The binder covered a mostly helical surface of a PH domain-containing protein from Pantoea, where exposed aromatic and aliphatic side chains lay among charged and polar ones.

Target sequence: MSVSQASAGGKSVAEWVESLEKQAANRSDANWHRGLKNSTKIALEKINGAFDAKWISAEESLNLKQRVYSVQDKLIELALW

Starting design, a 64-residue minibinder: PSYIYIIIIILRILKYSLLRYYNRVVAASDDGDDDATARTAELIERLQREIDDANFDAIELLDN

Predicted complex (target, then binder):
């Protein structure tokens, strides 16, 4: 049942990362940055878990992490951490 | 306090340097050495976990 756990919330790890990107792109919400510090940490942990369970390859893991790091970059460059 | 920001920047530069290195390995192996690519990705994955942990620890220091 490991595959279904990766999708247990109805979302894959890739969809989770996409949601973070969409939140970081929502400039019309003045609070777009709230929670992203913690949410990006959780996303990295989810990516690690999916890789450890062999649900994604190491290449997929690195590609997803690069996308999360880009969200973190926006927070750090704007001093919103 | 300003040294903590420098540490965060250095850790980020290191993470991006590892990704660039991985991408060079992938480009060099397009003709068929998937084993070298997979081993490199696994090594970088482990290093990035350690760097991420250190980065979050440094960020927690800024919050205090």
């Amino acid at each position: 049942m490991s595959v279904s756990q990766a999708s247990a919330g109805g979302k894959s790890v890739a969809e989770w990362v996409e949601s973070l990107e969409k939140q970081a792109a929502n400039r019309s919400d003045a609070n777009w940055h709230r929670g992203l510090k913690n949410s990006t940490k959780i996303a990295l942990e989810k990516i690690n878990g999916a890789f450890d369970a062999k649900w994604i390859s190491a290449e997929e893991s690195l590609n997803l992490k690069q996308r999360v790091y880009s969200v973190q970059d926006k927070l750090i460059e704007l001093a919103l951490w | 306090p300003s040294y903590i920001y420098i540490i965060i920047i250095i850790l980020r530069i290191l993470k991006y340097s590892l990704l660039r290195y991985y991408n060079r390995v992938v480009a060099a192996s397009d003709d068929g050495d998937d084993d070298a690519t997979a081993r490199t990705a696994e090594l970088i994955e482990r290093l990035q976990r350690e760097i991420d942990d250190a980065n979050f620890d440094a960020i927690e220091l800024l919050d205090n």

All structures and outcomes were computed, so they describe predicted interface quality and rest on no experiment.

In the starting model, binder helix 1 ran along the target from Glu59 to Ile76. Helix 2 stretched from target Ala58 and Phe51 to Lys37 and Trp81, and both helices touched target Leu62 and Tyr69. Each mutant carried substitutions in the best binder so far, called the parent, which was replaced only when a mutant surpassed it.

## Mutant 1: A41L/E42A

A41L/E42A came out behind the parent in the prediction. Binder Ala41 had rested against target Ala58, and binder Glu42 against target Phe51. The mutant could not be placed reliably on the target; leucine may have crowded a site sized for alanine, or shortening Glu42 may have cost packing.

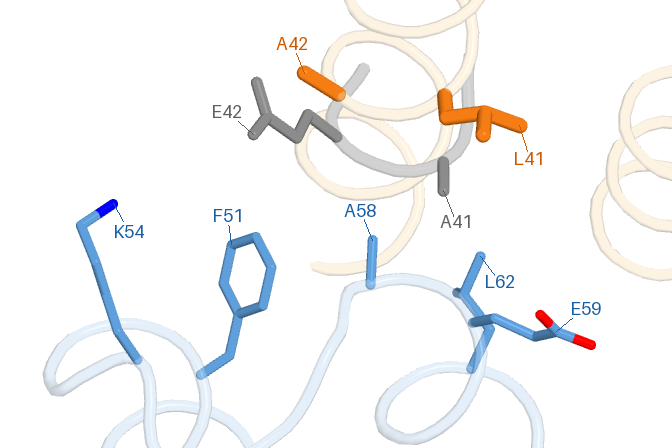
A41L/E42A near target Phe51 and Ala58, with old side chains in gray, new ones in orange and target residues in blue. In every panel, a dashed line is a polar contact in that particular model; the description keeps to bonds found in a majority of the models.

## Mutant 2: K15M/Q48D

The prediction put K15M/Q48D behind. Binder Lys15 and Gln48 had both leaned on target Tyr69, with Gln48 also hydrogen-bonding to it. The new contacts were uncertain, but a short, charged aspartate is costly to shield from water and may have been a poor neighbour for the ring.

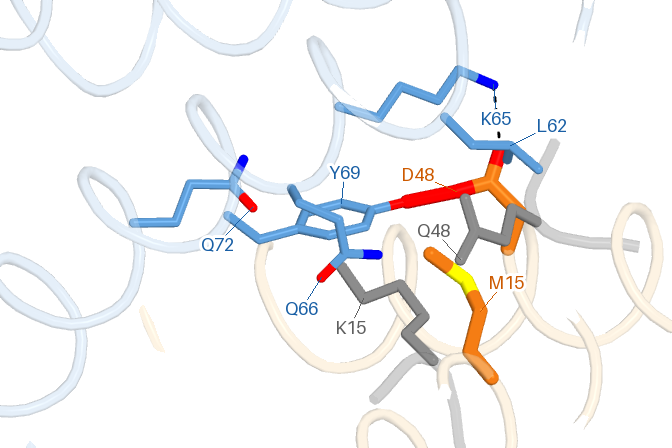
K15M/Q48D beside target Lys65, Tyr69 and Gln72.

## Mutant 3: E42M/R49A

E42M/R49A fell behind in the prediction and gave no dependable binding geometry. Binder Arg49 had hydrogen-bonded to target Asn48 and formed a salt bridge with target Asp52. Alanine can do neither, a plausible cost, although the methionine near target Phe51 may also have mattered.

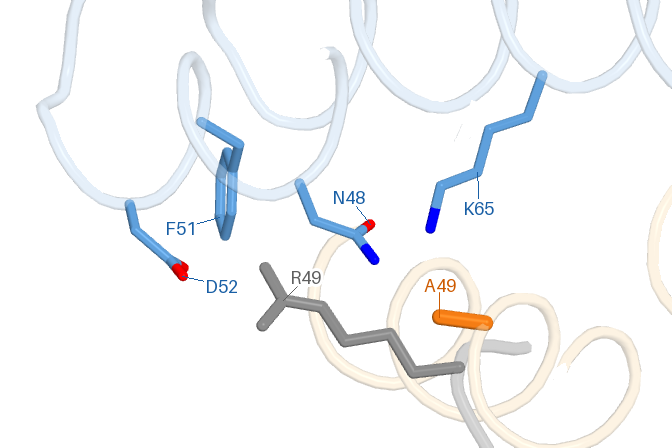
R49A laid onto the parent's pose, near target Asn48 and Asp52.

## Mutant 4: I59L

I59L came out about level in the prediction and was not carried forward. Binder Ile59 had lain against target Lys37 and Trp81. Leucine has the same size and similar hydrophobicity, which may explain the tie, though its own contacts could not be established.

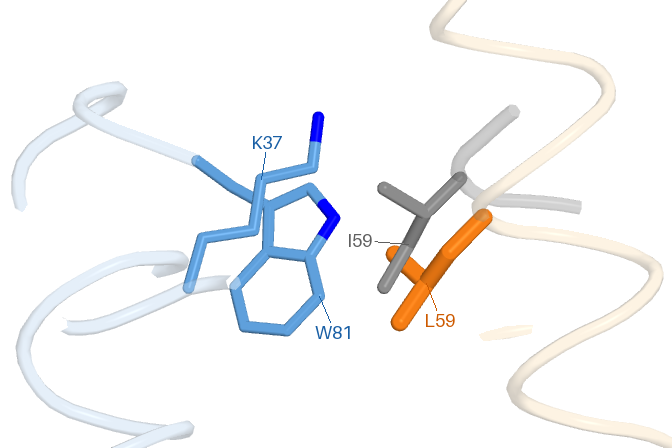
I59L with target Lys37 and Trp81.

## Mutant 5: R12I/Y22P

With R12I/Y22P, the design came out behind in the prediction. Binder Arg12 had paired with target Asp73, while binder Tyr22 had covered target Glu59 and Leu62. No trustworthy complex emerged. Isoleucine cannot form a salt bridge, and proline, lacking a backbone amide hydrogen, may have distorted helix 1.

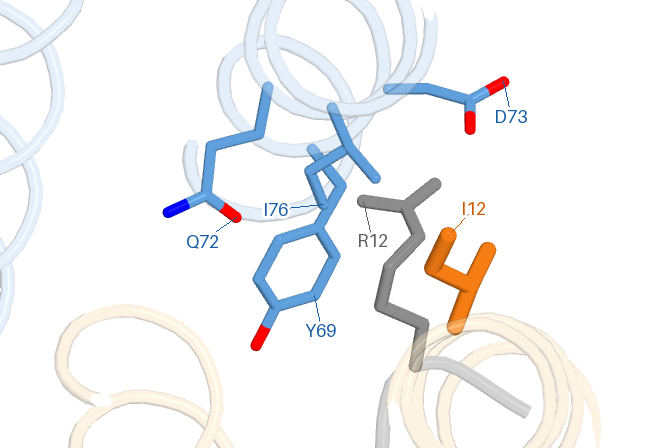
R12I near target Asp73 and Ile76.

## Mutant 6: R49S/I59Y

R49S/I59Y trailed the parent in the prediction, with its placement unresolved. Serine was probably too short to reproduce the bonds from binder Arg49 to target Asn48 and Asp52. The larger tyrosine may also have fitted poorly against target Lys37 and Trp81.

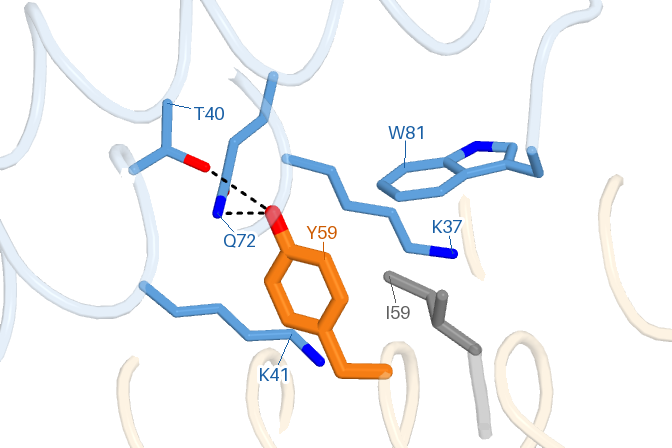
I59Y beside target Lys37, Lys41 and Trp81.

## Mutant 7: E45W

The single substitution E45W ended behind in the prediction. Binder Glu45 had touched target Phe51 and formed a salt bridge with target Lys65. The tryptophan could not be located with confidence, but the result suggested that a bulky ring was a poor exchange for the negative charge.

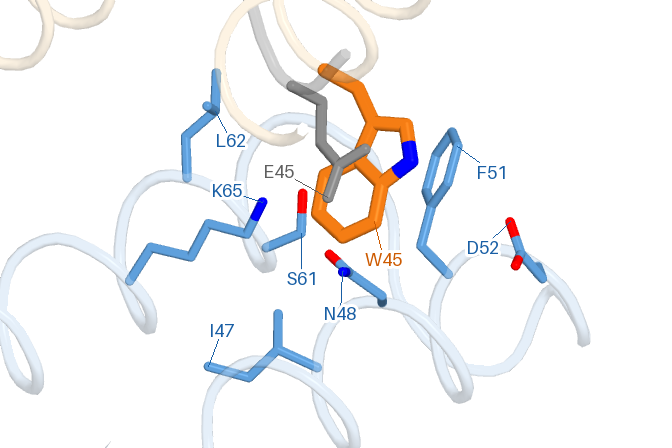
E45W among target Phe51, Leu62 and Lys65.

## Mutant 8: R49T

R49T came out behind in the prediction, without a reliable bound model. This mutant isolated binder Arg49, whose bonds to target Asn48 and Asp52 apparently outweighed any repulsion from nearby target Lys65. Like alanine and serine before it, threonine lacks both the reach and the charge of arginine.

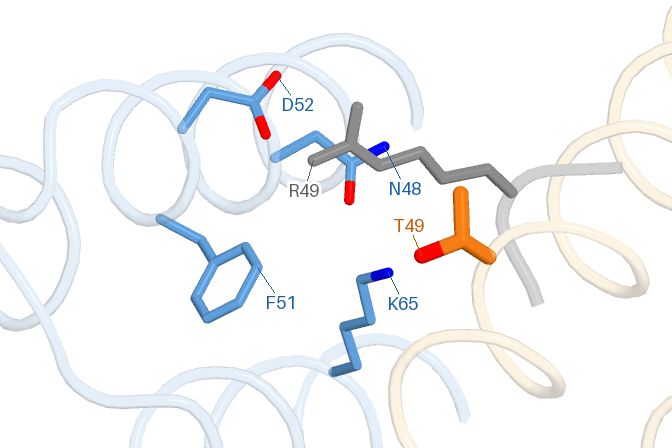
R49T with target Asn48, Asp52 and Lys65.

## Mutant 9: R12F/E45D

R12F/E45D came out ahead in the prediction and became the parent. Binder Phe12 gave up the salt bridge to target Asp73, kept contact with Ile76 and reached target Gln72 and Trp81. Binder Asp45 left target Phe51 but still paired with Lys65, adding a hydrogen bond to target Ser61 and contact with Leu62.

Elsewhere, binder Ala41 replaced Tyr22 against target Glu59, and binder Tyr16 and Arg49 lost hydrogen bonds to target Asp73 and the Asn48 backbone, respectively. An aromatic ring on a nonpolar patch, a better-fitting short acid, or both may have outweighed these losses.

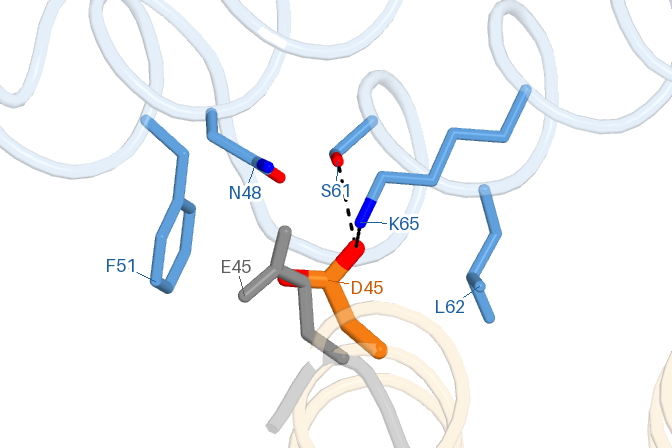
E45D near target Ser61, Leu62 and Lys65.

## Mutant 10: K15R/F56Q

In the prediction, K15R/F56Q finished behind the new parent. Binder Arg15 stayed on target Tyr69 and added a hydrogen bond to Gln72. Binder Gln56 kept target Lys41 but lost the contact that phenylalanine had made with target Leu44, and binder Asp45 slipped off target Leu62. Reduced packing may have cost more than new hydrogen bonding returned.

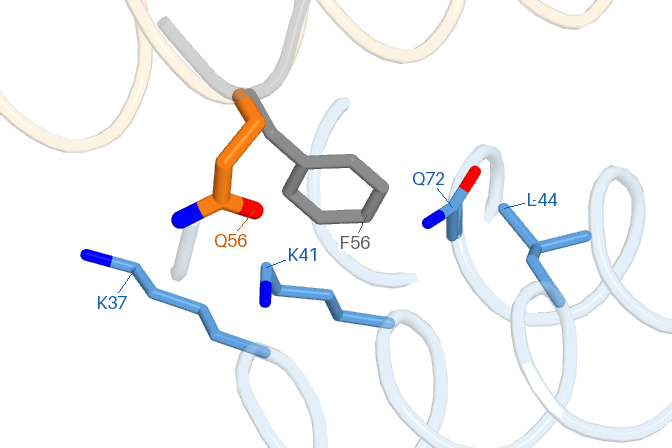
F56Q beside target Lys41 and Leu44.

## Mutant 11: F56Q/I59L

F56Q/I59L came out far behind in the prediction and had no well-defined placement. Binder Phe56 had covered target Lys41 and Leu44, next to the site of binder Ile59. Since I59L had been neutral in the earlier parent, losing the ring was the likelier cause, though F56Q was not tested alone.

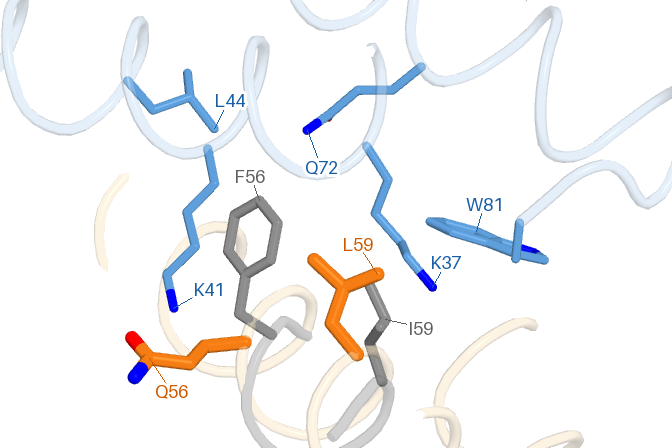
F56Q/I59L laid onto the parent's pose, with target Lys37, Lys41, Leu44 and Trp81.

## Mutant 12: N55L

N55L left the design behind its parent in the prediction. Binder Asn55 had made no consistent contact with the target, and the mutant's position was uncertain, so the contacts did not explain the result.

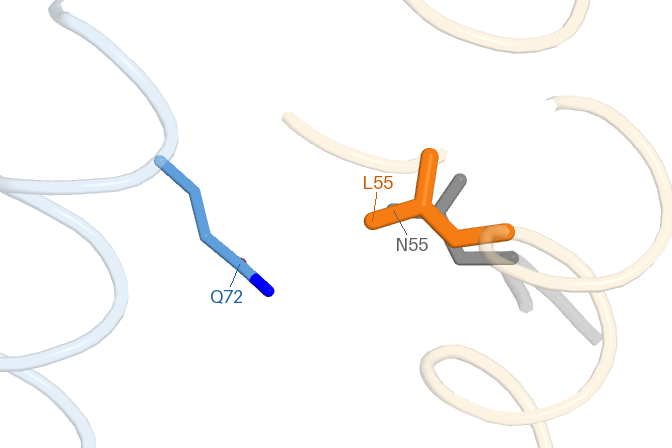
N55L near target Gln72.

## Mutant 13: K15R/V26K

The prediction placed K15R/V26K far behind and yielded no credible complex. Binder Lys15 had rested on target Tyr69, a contact arginine had preserved in mutant 10, and binder Val26 had no regular target partner. The contacts offered no explanation, although lysine might have disturbed the binder's own packing.

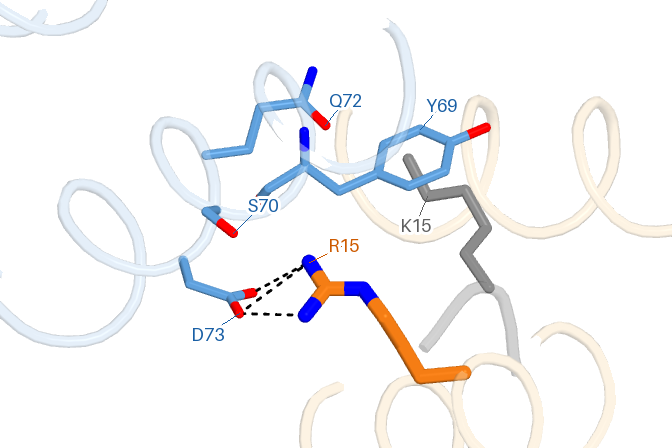
K15R with target Tyr69, Gln72 and Asp73.

## Mutant 14: Y16Q/A41S

Y16Q/A41S dropped far behind in the prediction. Binder Tyr16 had touched target Asp73 and hydrogen-bonded to the Tyr69 backbone, while binder Ala41 had sat against target Ala58 and Glu59. New contacts could not be assigned. Glutamine may have missed the tyrosine's partners, and serine favors a helix less than alanine does.

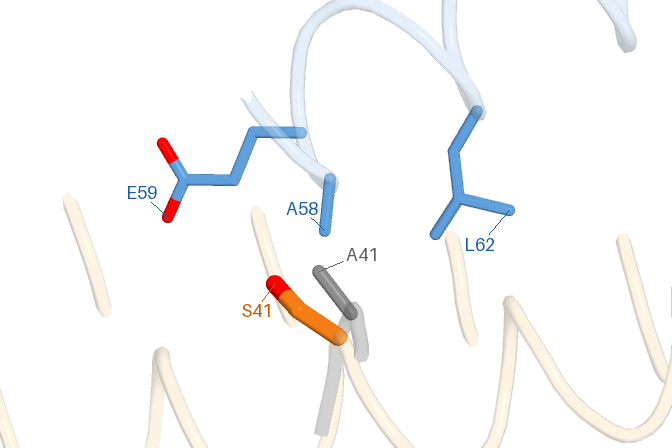
A41S laid onto the parent's pose, beside target Ala58 and Glu59.

## Mutant 15: D45E/F56Q

D45E/F56Q came out far behind in the prediction, its binding mode undetermined. Restoring the longer acid may have upset the fit of binder Asp45 against target Ser61, Leu62 and Lys65. However, the mutant also shared the loss of binder Phe56 with mutants 10 and 11, so the reversion could not be judged separately.

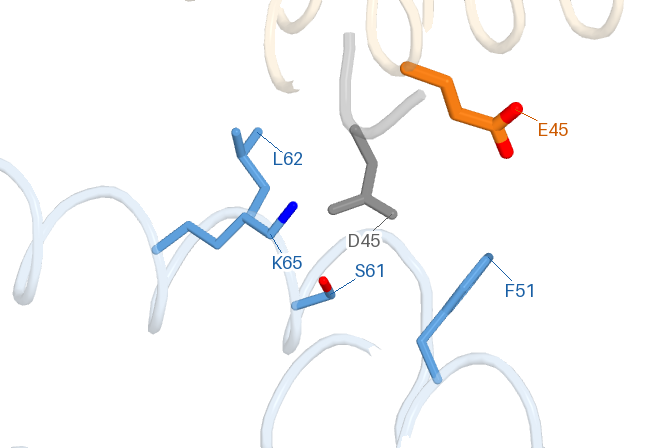
D45E among target Ser61, Leu62 and Lys65.

## Mutant 16: F12T/D52V

F12T/D52V lagged behind in the prediction and could not be positioned securely. Threonine removed the ring that had covered target Gln72, Ile76 and Trp81. Valine could not supply the hydrogen bond from binder Asp52 to target Tyr69. Either loss could have been responsible.

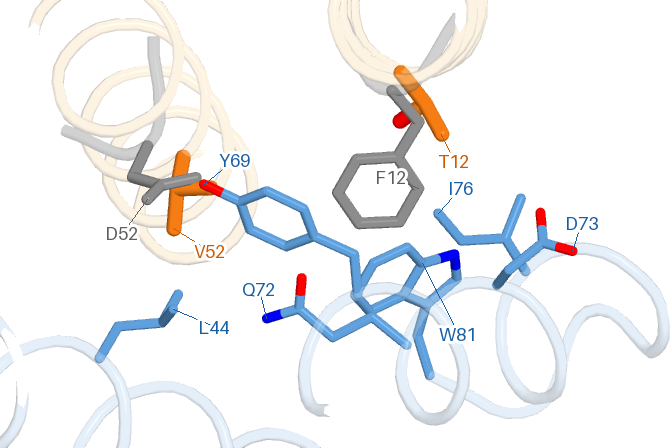
F12T/D52V laid onto the parent's pose, with target Leu44, Tyr69, Ile76 and Trp81.

## Mutant 17: Q48V

Q48V came out far ahead in the prediction and was carried forward. Binder Gln48 had lain against target Tyr69 and hydrogen-bonded to it, whereas valine only grazed target Leu62, Lys65 and Tyr69. Binder Asn23 gained a hydrogen bond to target Gln66, and binder Tyr16 lost its bond to the target backbone.

These contacts did not account for so large a gain. One possibility is that a compact nonpolar side chain, cheaper to bury than an amide, let the helices settle more favorably on the target.

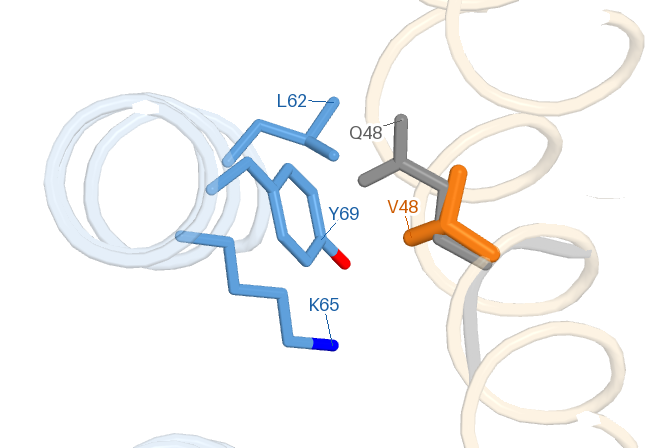
Q48V near target Leu62, Lys65 and Tyr69.

## Mutant 18: Y22V/N23Q

Y22V/N23Q landed far behind in the prediction. Binder Val22 still touched target Leu62, and binder Gln23 still hydrogen-bonded to target Gln66. Binder Lys15 lost a hydrogen bond to target Gln72, but other contacts appeared, including a bond from binder Tyr5 to the backbone of target Ile76. The drop remained largely unexplained, though valine presumably buried less surface than tyrosine.

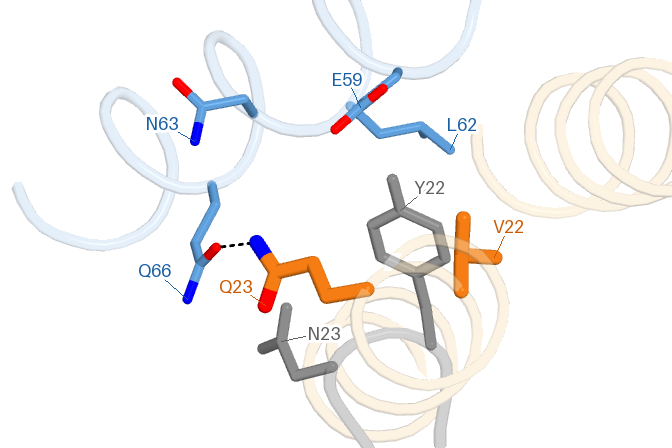
Y22V/N23Q beside target Leu62 and Gln66.

## Mutant 19: K15R/Y16R

K15R/Y16R moved ahead in the prediction and was kept. Binder Arg15, like the parent's lysine, lay on target Tyr69 and hydrogen-bonded to Gln72. Binder Tyr16 had no lasting contact in this parent, whereas Arg16 formed a salt bridge with target Asp73. Binder Val48 also settled against target Tyr69, and binder Asn55 met target Trp81 through packing and a hydrogen bond.

Giving Asp73 a positive partner again, after R12F had removed one, was a plausible source of the gain, but neither substitution was tested alone.

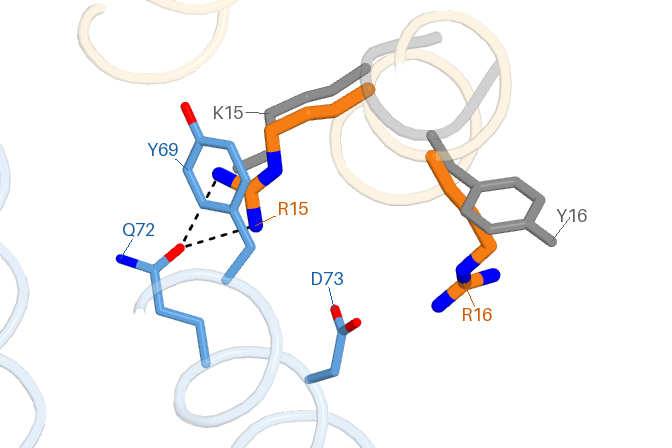
K15R/Y16R with target Tyr69, Gln72 and Asp73.

## Final design and interface preferences

Mutant 19 was the best design overall. It carried R12F/K15R/Y16R/E45D/Q48V and came out far ahead of the starting design in the prediction, with a confidently modelled interface.

Final sequence: PSYIYIIIIILFILRRSLLRYYNRVVAASDDGDDDATARTAELIDRLVREIDDANFDAIELLDN

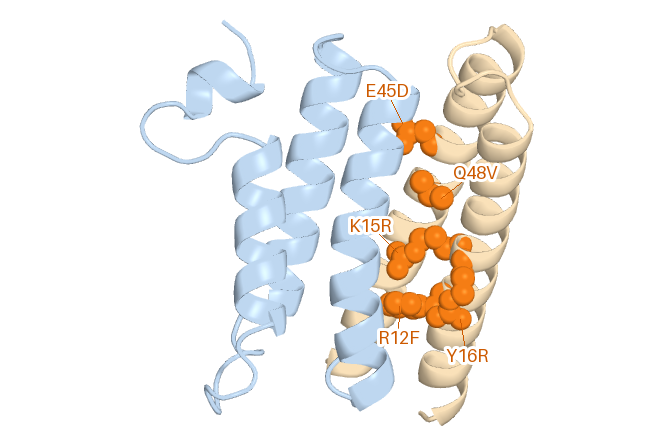
The whole final complex, with the target in pale blue, the binder in pale orange and side chains that differ from the start as orange spheres.

The predictions favored nonpolar cover for the target's exposed hydrophobic side chains: an aromatic ring at binder position 12 for target Ile76 and Trp81, another at 56 for target Leu44 and Trp81, and an aliphatic residue at 59. Beside target Tyr69, they preferred compact valine to glutamine at binder position 48, the only gain traced to a single substitution.

Around this packing, they favored complementary charges: a short acid at binder position 45 for target Lys65, and arginines at 49 and 16 for target Asp52 and Asp73, respectively. Binder Arg15 and Asp52 combined packing on target Tyr69 with hydrogen bonding, while binder Asn23 and Asn55 bonded to target Gln66 and Trp81.

Single substitutions argued against tryptophan at binder position 45, threonine at 49 and leucine at 55. Paired substitutions argued, less conclusively, against glutamine at 56, aspartate at 48, and replacing binder Tyr22 or Ala41.